The starting design is a nanobody (VHH) directed at an ABM domain-containing protein from Larkinella; the target sequence may be just one domain of that protein. Every structure and every claim about binding here comes from computational prediction rather than measurement.

Target sequence: MYARTLEGGLRAEAHSDATTYFRLSIGPALRQQPGFLHGQLLANSVTNQCLLLTVWETQADRQAADASRSLQTLLGHLQHYCSQPLVSTDYQLNAQVS

Starting nanobody, numbered sequentially along the chain: QVQLVESGGGLVQAGDSLRLSCAASGLTSSIINMGWFRQAPGREREFVASIMVSSGSTYGTDSVKGRFAISRDNAKNTMYLQMNSLKPEDTAVYYCAAPGPDRSGLLKIYWGQGTQVTVSS

Structure prediction before any mutation:
């Protein structure tokens, strides 16, 4: 499995709208991507730090998502809720406990 | 600056069908997707279904998959939620939502006023 994170900071007043935007727009677009497994939007209510985590079956699936214009447009719009730019990092998912 | 208005709610029996409408007006060219949320008494507002304007691609949550269908008439800027095989658990206020710019150009979520759906057993 393979993962991508987008990490940054939300505007203090934007937590509710960012959460709704994820549920309304980003989540559905992610679930239509081949090999998408699950995703989470995390935020710290004190520091406003945020993390969008996505998990994928394969590295190829994760990389192919970069070619989806609709998904990338929606992810780009997430910046509207941010006071600090989102920075992406790719990971190999080496272990998971559930 | 987008206005959303829901209609079509009502009281129905379990197993019945109902169709909700959400009419969009104002800066409708900015709408890239729309969706439905619902809120039952004492519960948090939950996502139900969404549609992408350009592609027509749809998604619904597992609890409504196979029973609810979302669609859109692009010419009328109107989104629909066809609800079939209704259950008492579907009882809620249904809200339509869309992201769009505010006066400052920041992206916000626009909501309708809500329409009540009540499913009796």
């Amino acid at each position: 499995m393979y993962a991508r994170t987008l990490e940054g900071g939300l505007r203090a007043e934007a937590h509710s709208d960012a959460t709704t935007y994820f549920r309304l727009s980003i989540g559905p677009a992610l679930r239509q991507q081949p090999g998408f497994l699950h995703g989470q939007l995390l935020a710290n209510s004190v520091t406003n730090q945020c993390l969008l985590l996505t998990v994928w079956e394969t590295q190829a699936d994760r990389q192919a998502a970069d070619a989806s214009r609709s998904l990338q447009t929606l992810l780009g719009h997430l910046q509207h809720y941010c006071s600090q730019p989102l920075v992406s990092t790719d990971y190999q998912l080496n272990a998971q406990v559930s | 600056q987008v206005q959303l208005v829901e209609s079509g709610g009502g009281l129905v029996q379990a197993g019945d069908s109902l169709r909700l409408s959400c009419a969009a007006s104002g800066l409708t060219s900015s709408i890239i997707n729309m969706g439905w949320f619902r809120q039952a008494p004492g519960r948090e507002r939950e996502f139900v279904a969404s549609i992408m304007v350009s592609s027509g691609s749809t998604y619904g949550t597992d609890s409504v998959k196979g029973r609810f269908a979302i669609s859109r008439d692009n010419a009328k800027n109107t989104m629909y939620l066809q609800m079939n095989s209704l259950k008492p658990e579907d009882t809620a206020v249904y809200y339509c939502a869309a992201p769009g710019p505010d006066r400052s150009g920041l992206l916000k979520i626009y909501w309708g006023q809500g329409t009540q759906v009540t499913v009796s057993s």

The nanobody lies against a largely helical surface. Its framework residues Phe37, Arg45, Phe47 and Trp111 together cover the target's Thr20, Arg23, Leu24 and Pro28. From CDR1, Asn33 hydrogen-bonds to target Leu24 and Ser25, while Ile32 rests on Leu74. CDR2 reaches Pro28, Arg31, Gln32 and Leu74, and CDR3 spreads over Asp17, Thr20, Tyr21, His77, His80 and Tyr81. This design is the first incumbent, the best so far, and each step tests a mutation against whichever design holds that place.

The first step, Y59I in CDR2, ranks worse. The nanobody's tyrosine lies against target Pro28 and Arg31 and hydrogen-bonds to the arginine. Isoleucine touches both but cannot make that bond, and Phe47 loses contact with target Leu24. New links from Ser50 and Pro99 to Leu24 apparently do not make up for losing the tyrosine.

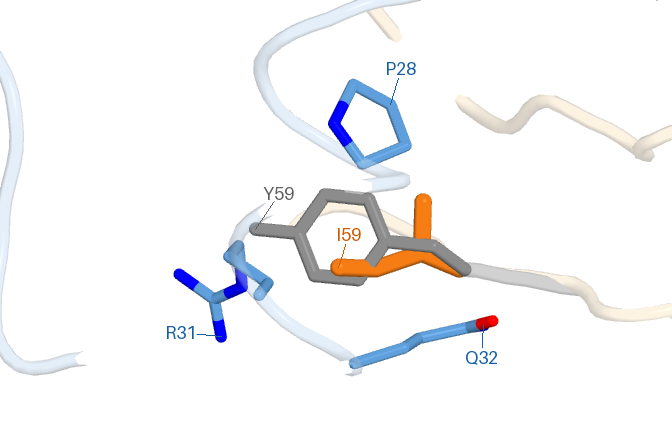
Y59I beside target Pro28, Arg31 and Gln32, with the old side chain in gray, the new one in orange and target residues in blue. Each close-up shows one of several predicted models, with close polar atoms joined by dashes; the text counts only contacts that most of the models share.

With I32H in CDR1, predicted affinity decreases. Isoleucine sits against target Leu74, whereas histidine only grazes His77. The nanobody also loses Asn33's bond to the Leu24 backbone and Phe47's contact with Pro28. A polar ring seems a poor substitute for an aliphatic side chain beside a leucine.

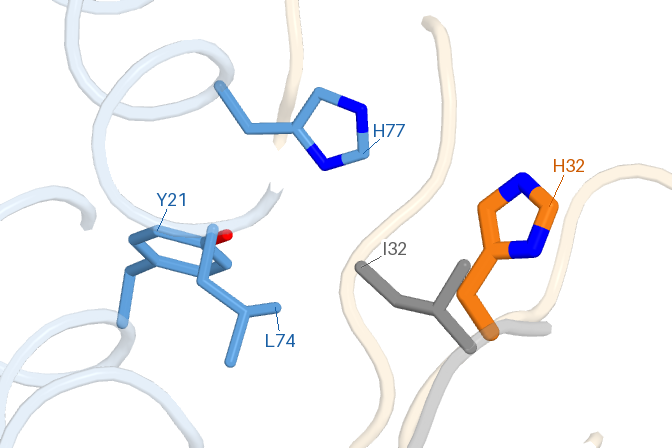
I32H with target Tyr21, Leu74 and His77.

K108M, in CDR3, is predicted to bind more weakly. Lysine and methionine both merely brush target Asp17 and Tyr81, so the local contacts explain little. Farther away, framework Phe37 and Arg45 let go of target Arg23, and Phe47 of Pro28. Removing a positive charge near Asp17 might unsettle the pose.

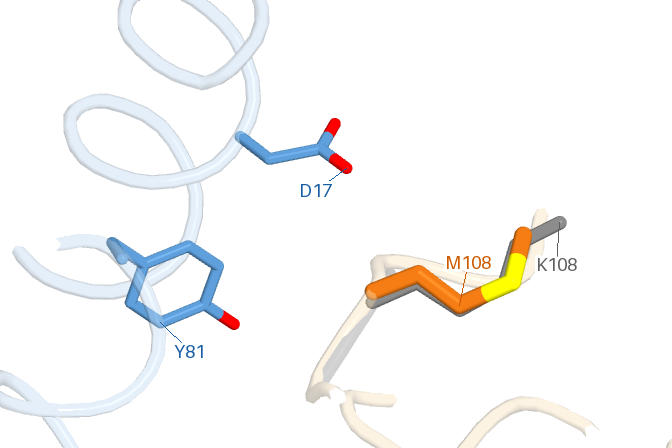
K108M near target Asp17 and Tyr81.

S57N in CDR2 leaves predicted affinity essentially unchanged. Serine only skims target Gln32, and asparagine does the same, its amide finding no new partner.

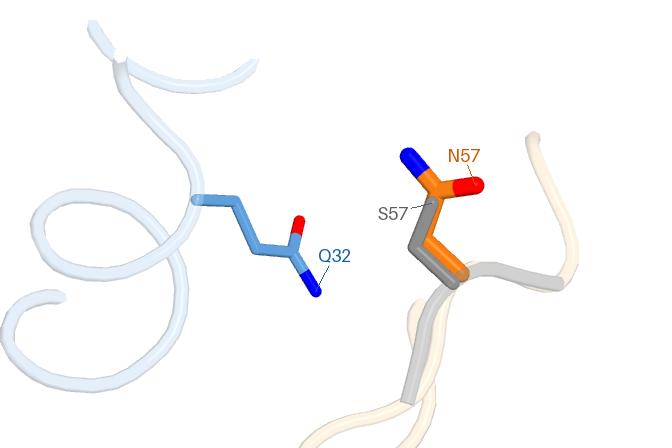
S57N next to target Gln32.

S57T also ranks about level with the incumbent. Threonine adds a methyl group but stays just as marginal to target Gln32, suggesting that small polar residues are interchangeable here.

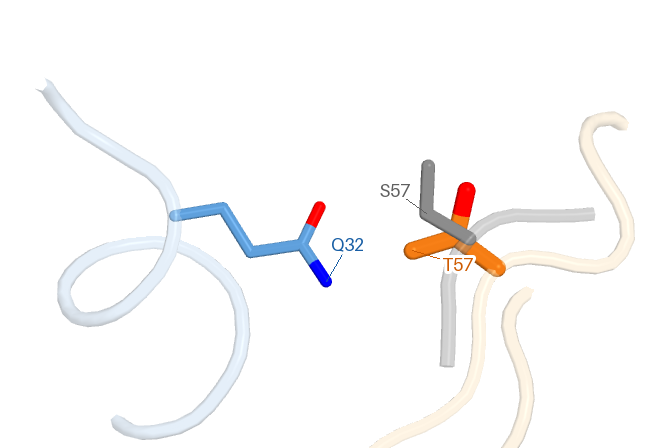
S57T next to target Gln32.

Predicted affinity increases with L107M in CDR3. Leucine contacts target Tyr21, His77, His80 and Tyr81. Methionine keeps only His80 and Tyr81, but its backbone now hydrogen-bonds to Arg11 in a target loop, and the nanobody's Ser50 gains a bond to the Leu24 backbone. A flexible, unbranched side chain may let CDR3 settle where it can reach Arg11. This design becomes the incumbent.

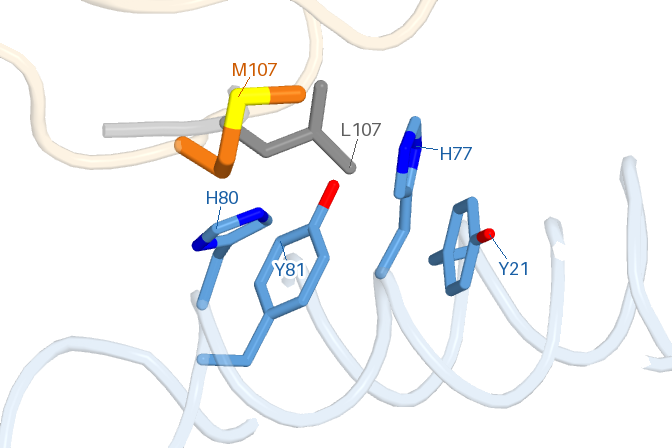
L107M among target Tyr21, His77, His80 and Tyr81.

S57Y, made on that new background, ranks worse. Tyrosine presses against target Gln32, which serine hardly reached, but neighbouring Thr58 loses its backbone bond to that same glutamine. The framework's Arg45 bond to Arg23 and Phe47 contact with Pro28 go too. The large ring probably wins its contact by nudging the nanobody out of place.

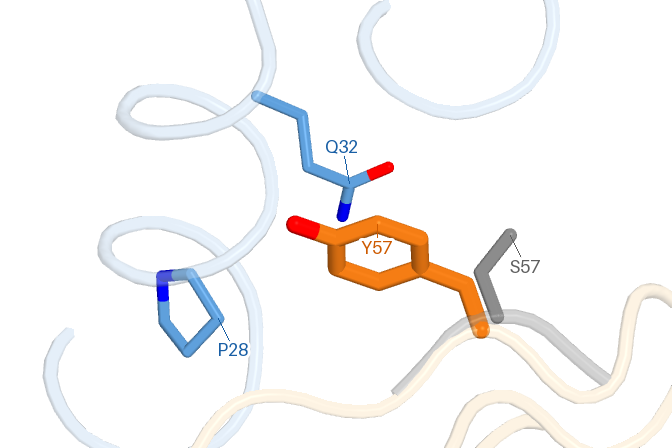
S57Y with target Pro28 and Gln32.

With S50W in CDR2, predicted affinity decreases sharply. Tryptophan keeps serine's hydrogen bond to the target Leu24 backbone and adds contacts with Leu24, Ser25 and Pro28. Over in CDR3, however, Met107 and Ile109 lose their backbone bonds to target Arg11 and Asp17. The indole may act as a wedge, adding local contact while disturbing the fit elsewhere.

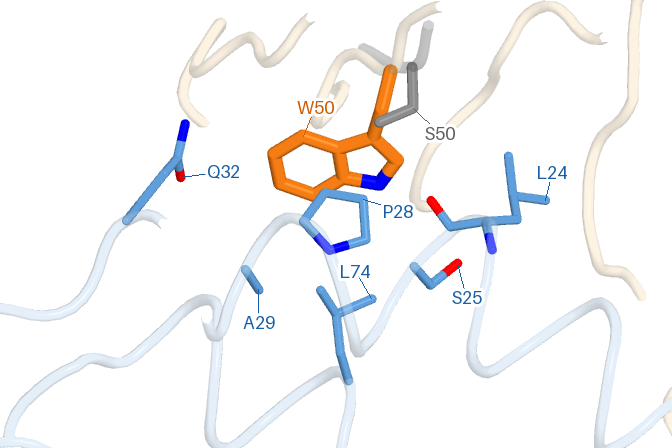
S50W with target Leu24, Ser25, Pro28, Ala29, Gln32 and Leu74.

G35F in CDR1 ranks far worse. Glycine makes only glancing contact with target Leu24, and with phenylalanine the prediction finds no reliable placement for the nanobody. With no contacts to compare, the likeliest reading is that Leu24 needs the room that glycine leaves.

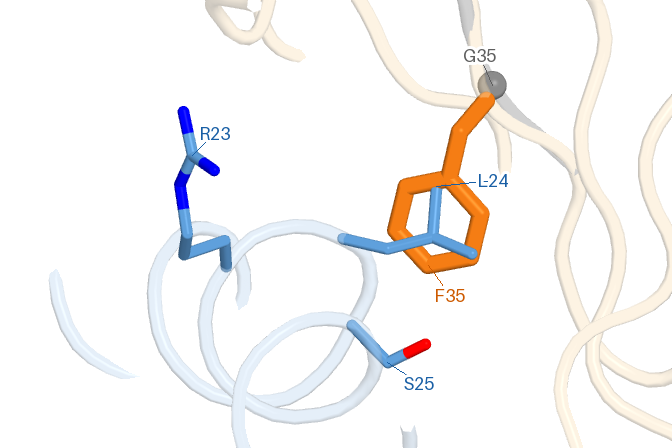
G35F laid onto the incumbent's pose, with target Arg23, Leu24 and Ser25.

I32N is predicted to bind more weakly. In this incumbent, isoleucine touches both target Leu74 and His77, while asparagine holds on to nothing consistently. Ser50 gains contact with Leu24, but Arg45 and Phe47 release target Arg23 and Pro28. Together with the histidine result, this suggests that position 32 prefers a nonpolar side chain.

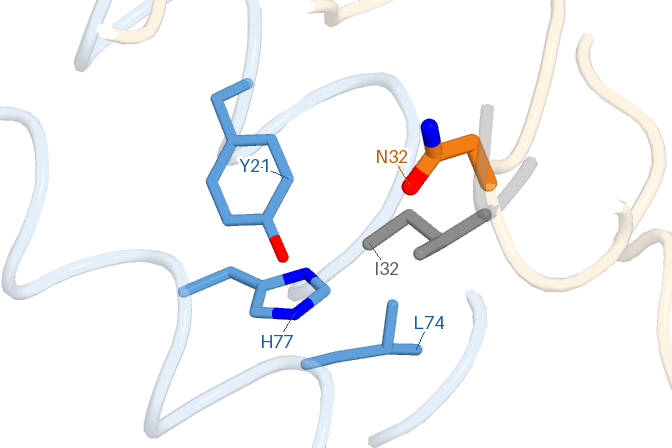
I32N with target Tyr21, Leu74 and His77.

R103Y in CDR3 makes no real difference to the ranking. Neither arginine nor tyrosine has a lasting contact with the target, which probably explains why such a large chemical change matters so little.

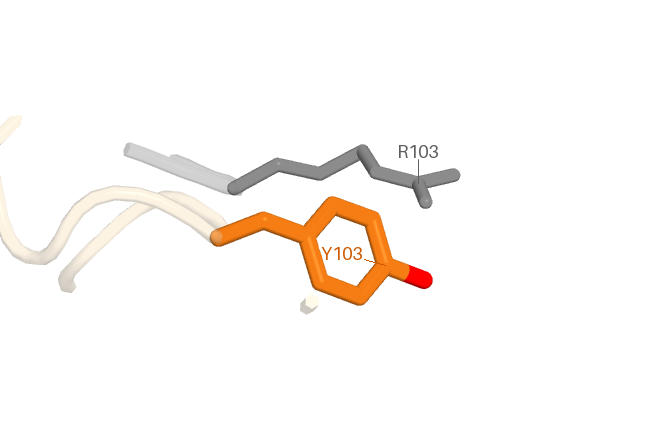
R103Y, with no target residue close enough to draw.

Predicted affinity decreases with N33H in CDR1. Asparagine hydrogen-bonds to target Ser25 and the Leu24 backbone. Histidine makes neither bond, lying instead against Ser25 and Leu74. Ser50 and Pro99 gain contact with target Leu24, and Met52 with Ser70, yet the rigid polar ring seems to offer too little in exchange.

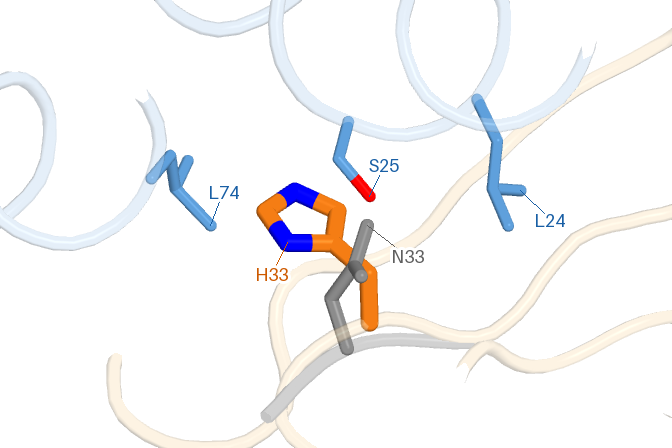
N33H with target Leu24, Ser25 and Leu74.

M107E ranks about the same as the incumbent, so methionine stays. Glutamate preserves the backbone bond to target Arg11 and the contacts with His80 and Tyr81. Both side chains are long and unbranched near the backbone, so shape may matter more here than charge.

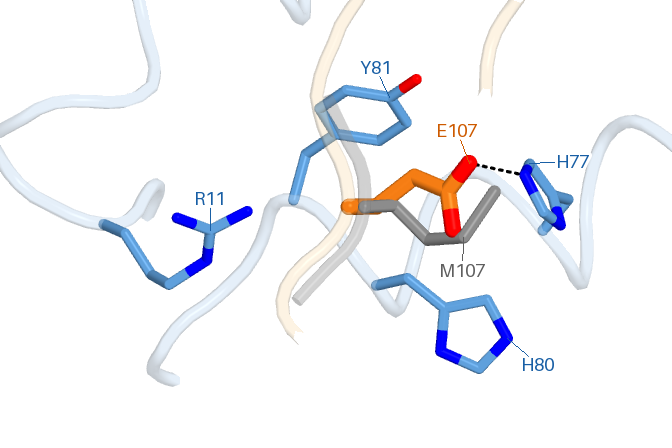
M107E among target Arg11, His77, His80 and Tyr81.

N33L is predicted to bind far more tightly. Leucine gives up asparagine's hydrogen bonds and nestles against target Leu24 and Ser25. Ser50 gains contact with Leu24 and Met52 with Ser70 and Thr73, while Tyr59 leaves Arg31. Histidine at position 33 also shed the bonds and brought some of those gains, so the difference plausibly lies in leucine's nonpolar fit against Leu24. Burying it also avoids the cost of stripping water from a polar group. The new incumbent carries both L107M and N33L.

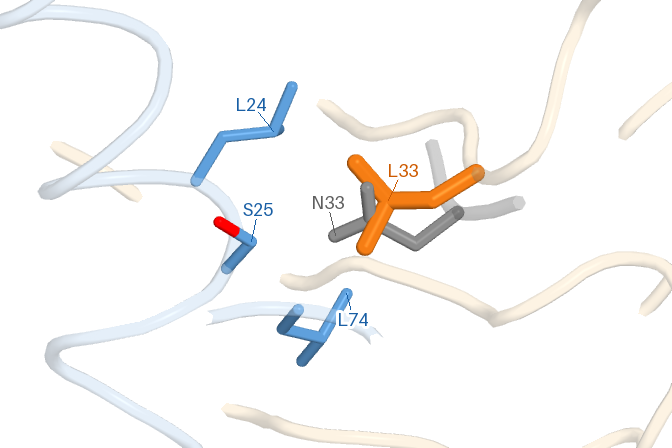
N33L with target Leu24, Ser25 and Leu74.

Predicted affinity holds roughly steady with S57G, and the incumbent stands. Serine now just brushes target Ser70, and glycine has no persistent contact. The small side chain appears to contribute little.

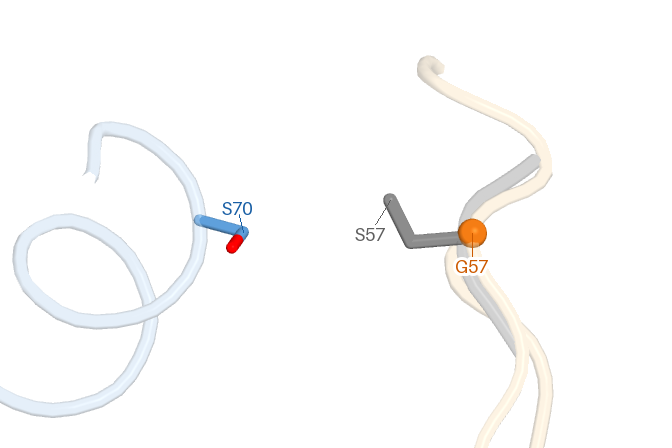
S57G near target Ser70.

Y59V ranks worse. The tyrosine by now spans target Pro28, Ala29, Gln32 and Leu74, whereas valine reaches only Pro28 and Gln32. The new contacts of Ser50 with Leu24, and of Met52 with Ser70 and Thr73, disappear as well. Since tyrosine is favored even without its Arg31 bond, the ring's reach and breadth probably matter.

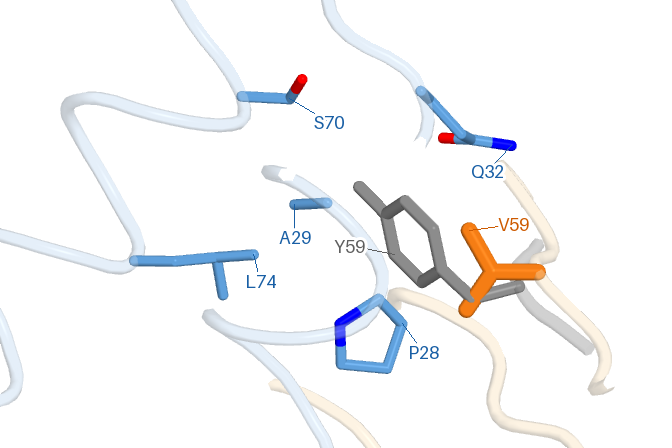
Y59V with target Pro28, Ala29, Gln32, Ser70 and Leu74.

The best design overall combines L107M and N33L. It ranks far better than the start, and its interface is predicted with confidence.

Final nanobody: QVQLVESGGGLVQAGDSLRLSCAASGLTSSIILMGWFRQAPGREREFVASIMVSSGSTYGTDSVKGRFAISRDNAKNTMYLQMNSLKPEDTAVYYCAAPGPDRSGLMKIYWGQGTQVTVSS

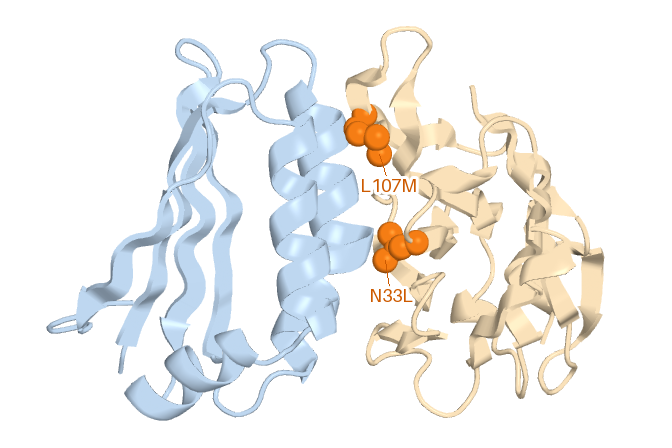
The final complex, with the target in pale blue, the nanobody in pale orange and the side chains that differ from the start as orange spheres.

The predictions favor a binder that surrounds the target's Leu24 with snug, mostly nonpolar contact. That means leucine at nanobody position 33, with Phe37 and Phe47 alongside and small residues at 35 and 50. They also favor keeping aliphatic Ile32 toward target His77 and Leu74, the broad ring of Tyr59 across Pro28 and Ala29, and a long, flexible side chain at 107 against His80 and Tyr81.

In the final model, the backbones of Arg45, Thr58 and Met107 hydrogen-bond to target Arg23, Gln32 and Arg11, and Asp62 forms a salt bridge with Arg31. Met52, Pro99, Leu106, Ile109 and Trp111 add further contact, though none was varied. Position 103 tolerates tyrosine and 57 accepts several small residues, while lysine is preferred to methionine at 108. The changes the predictions disfavor are bulky rings at 35, 50 or 57, polar replacements at 32, histidine at 33, and shorter aliphatic residues at 59.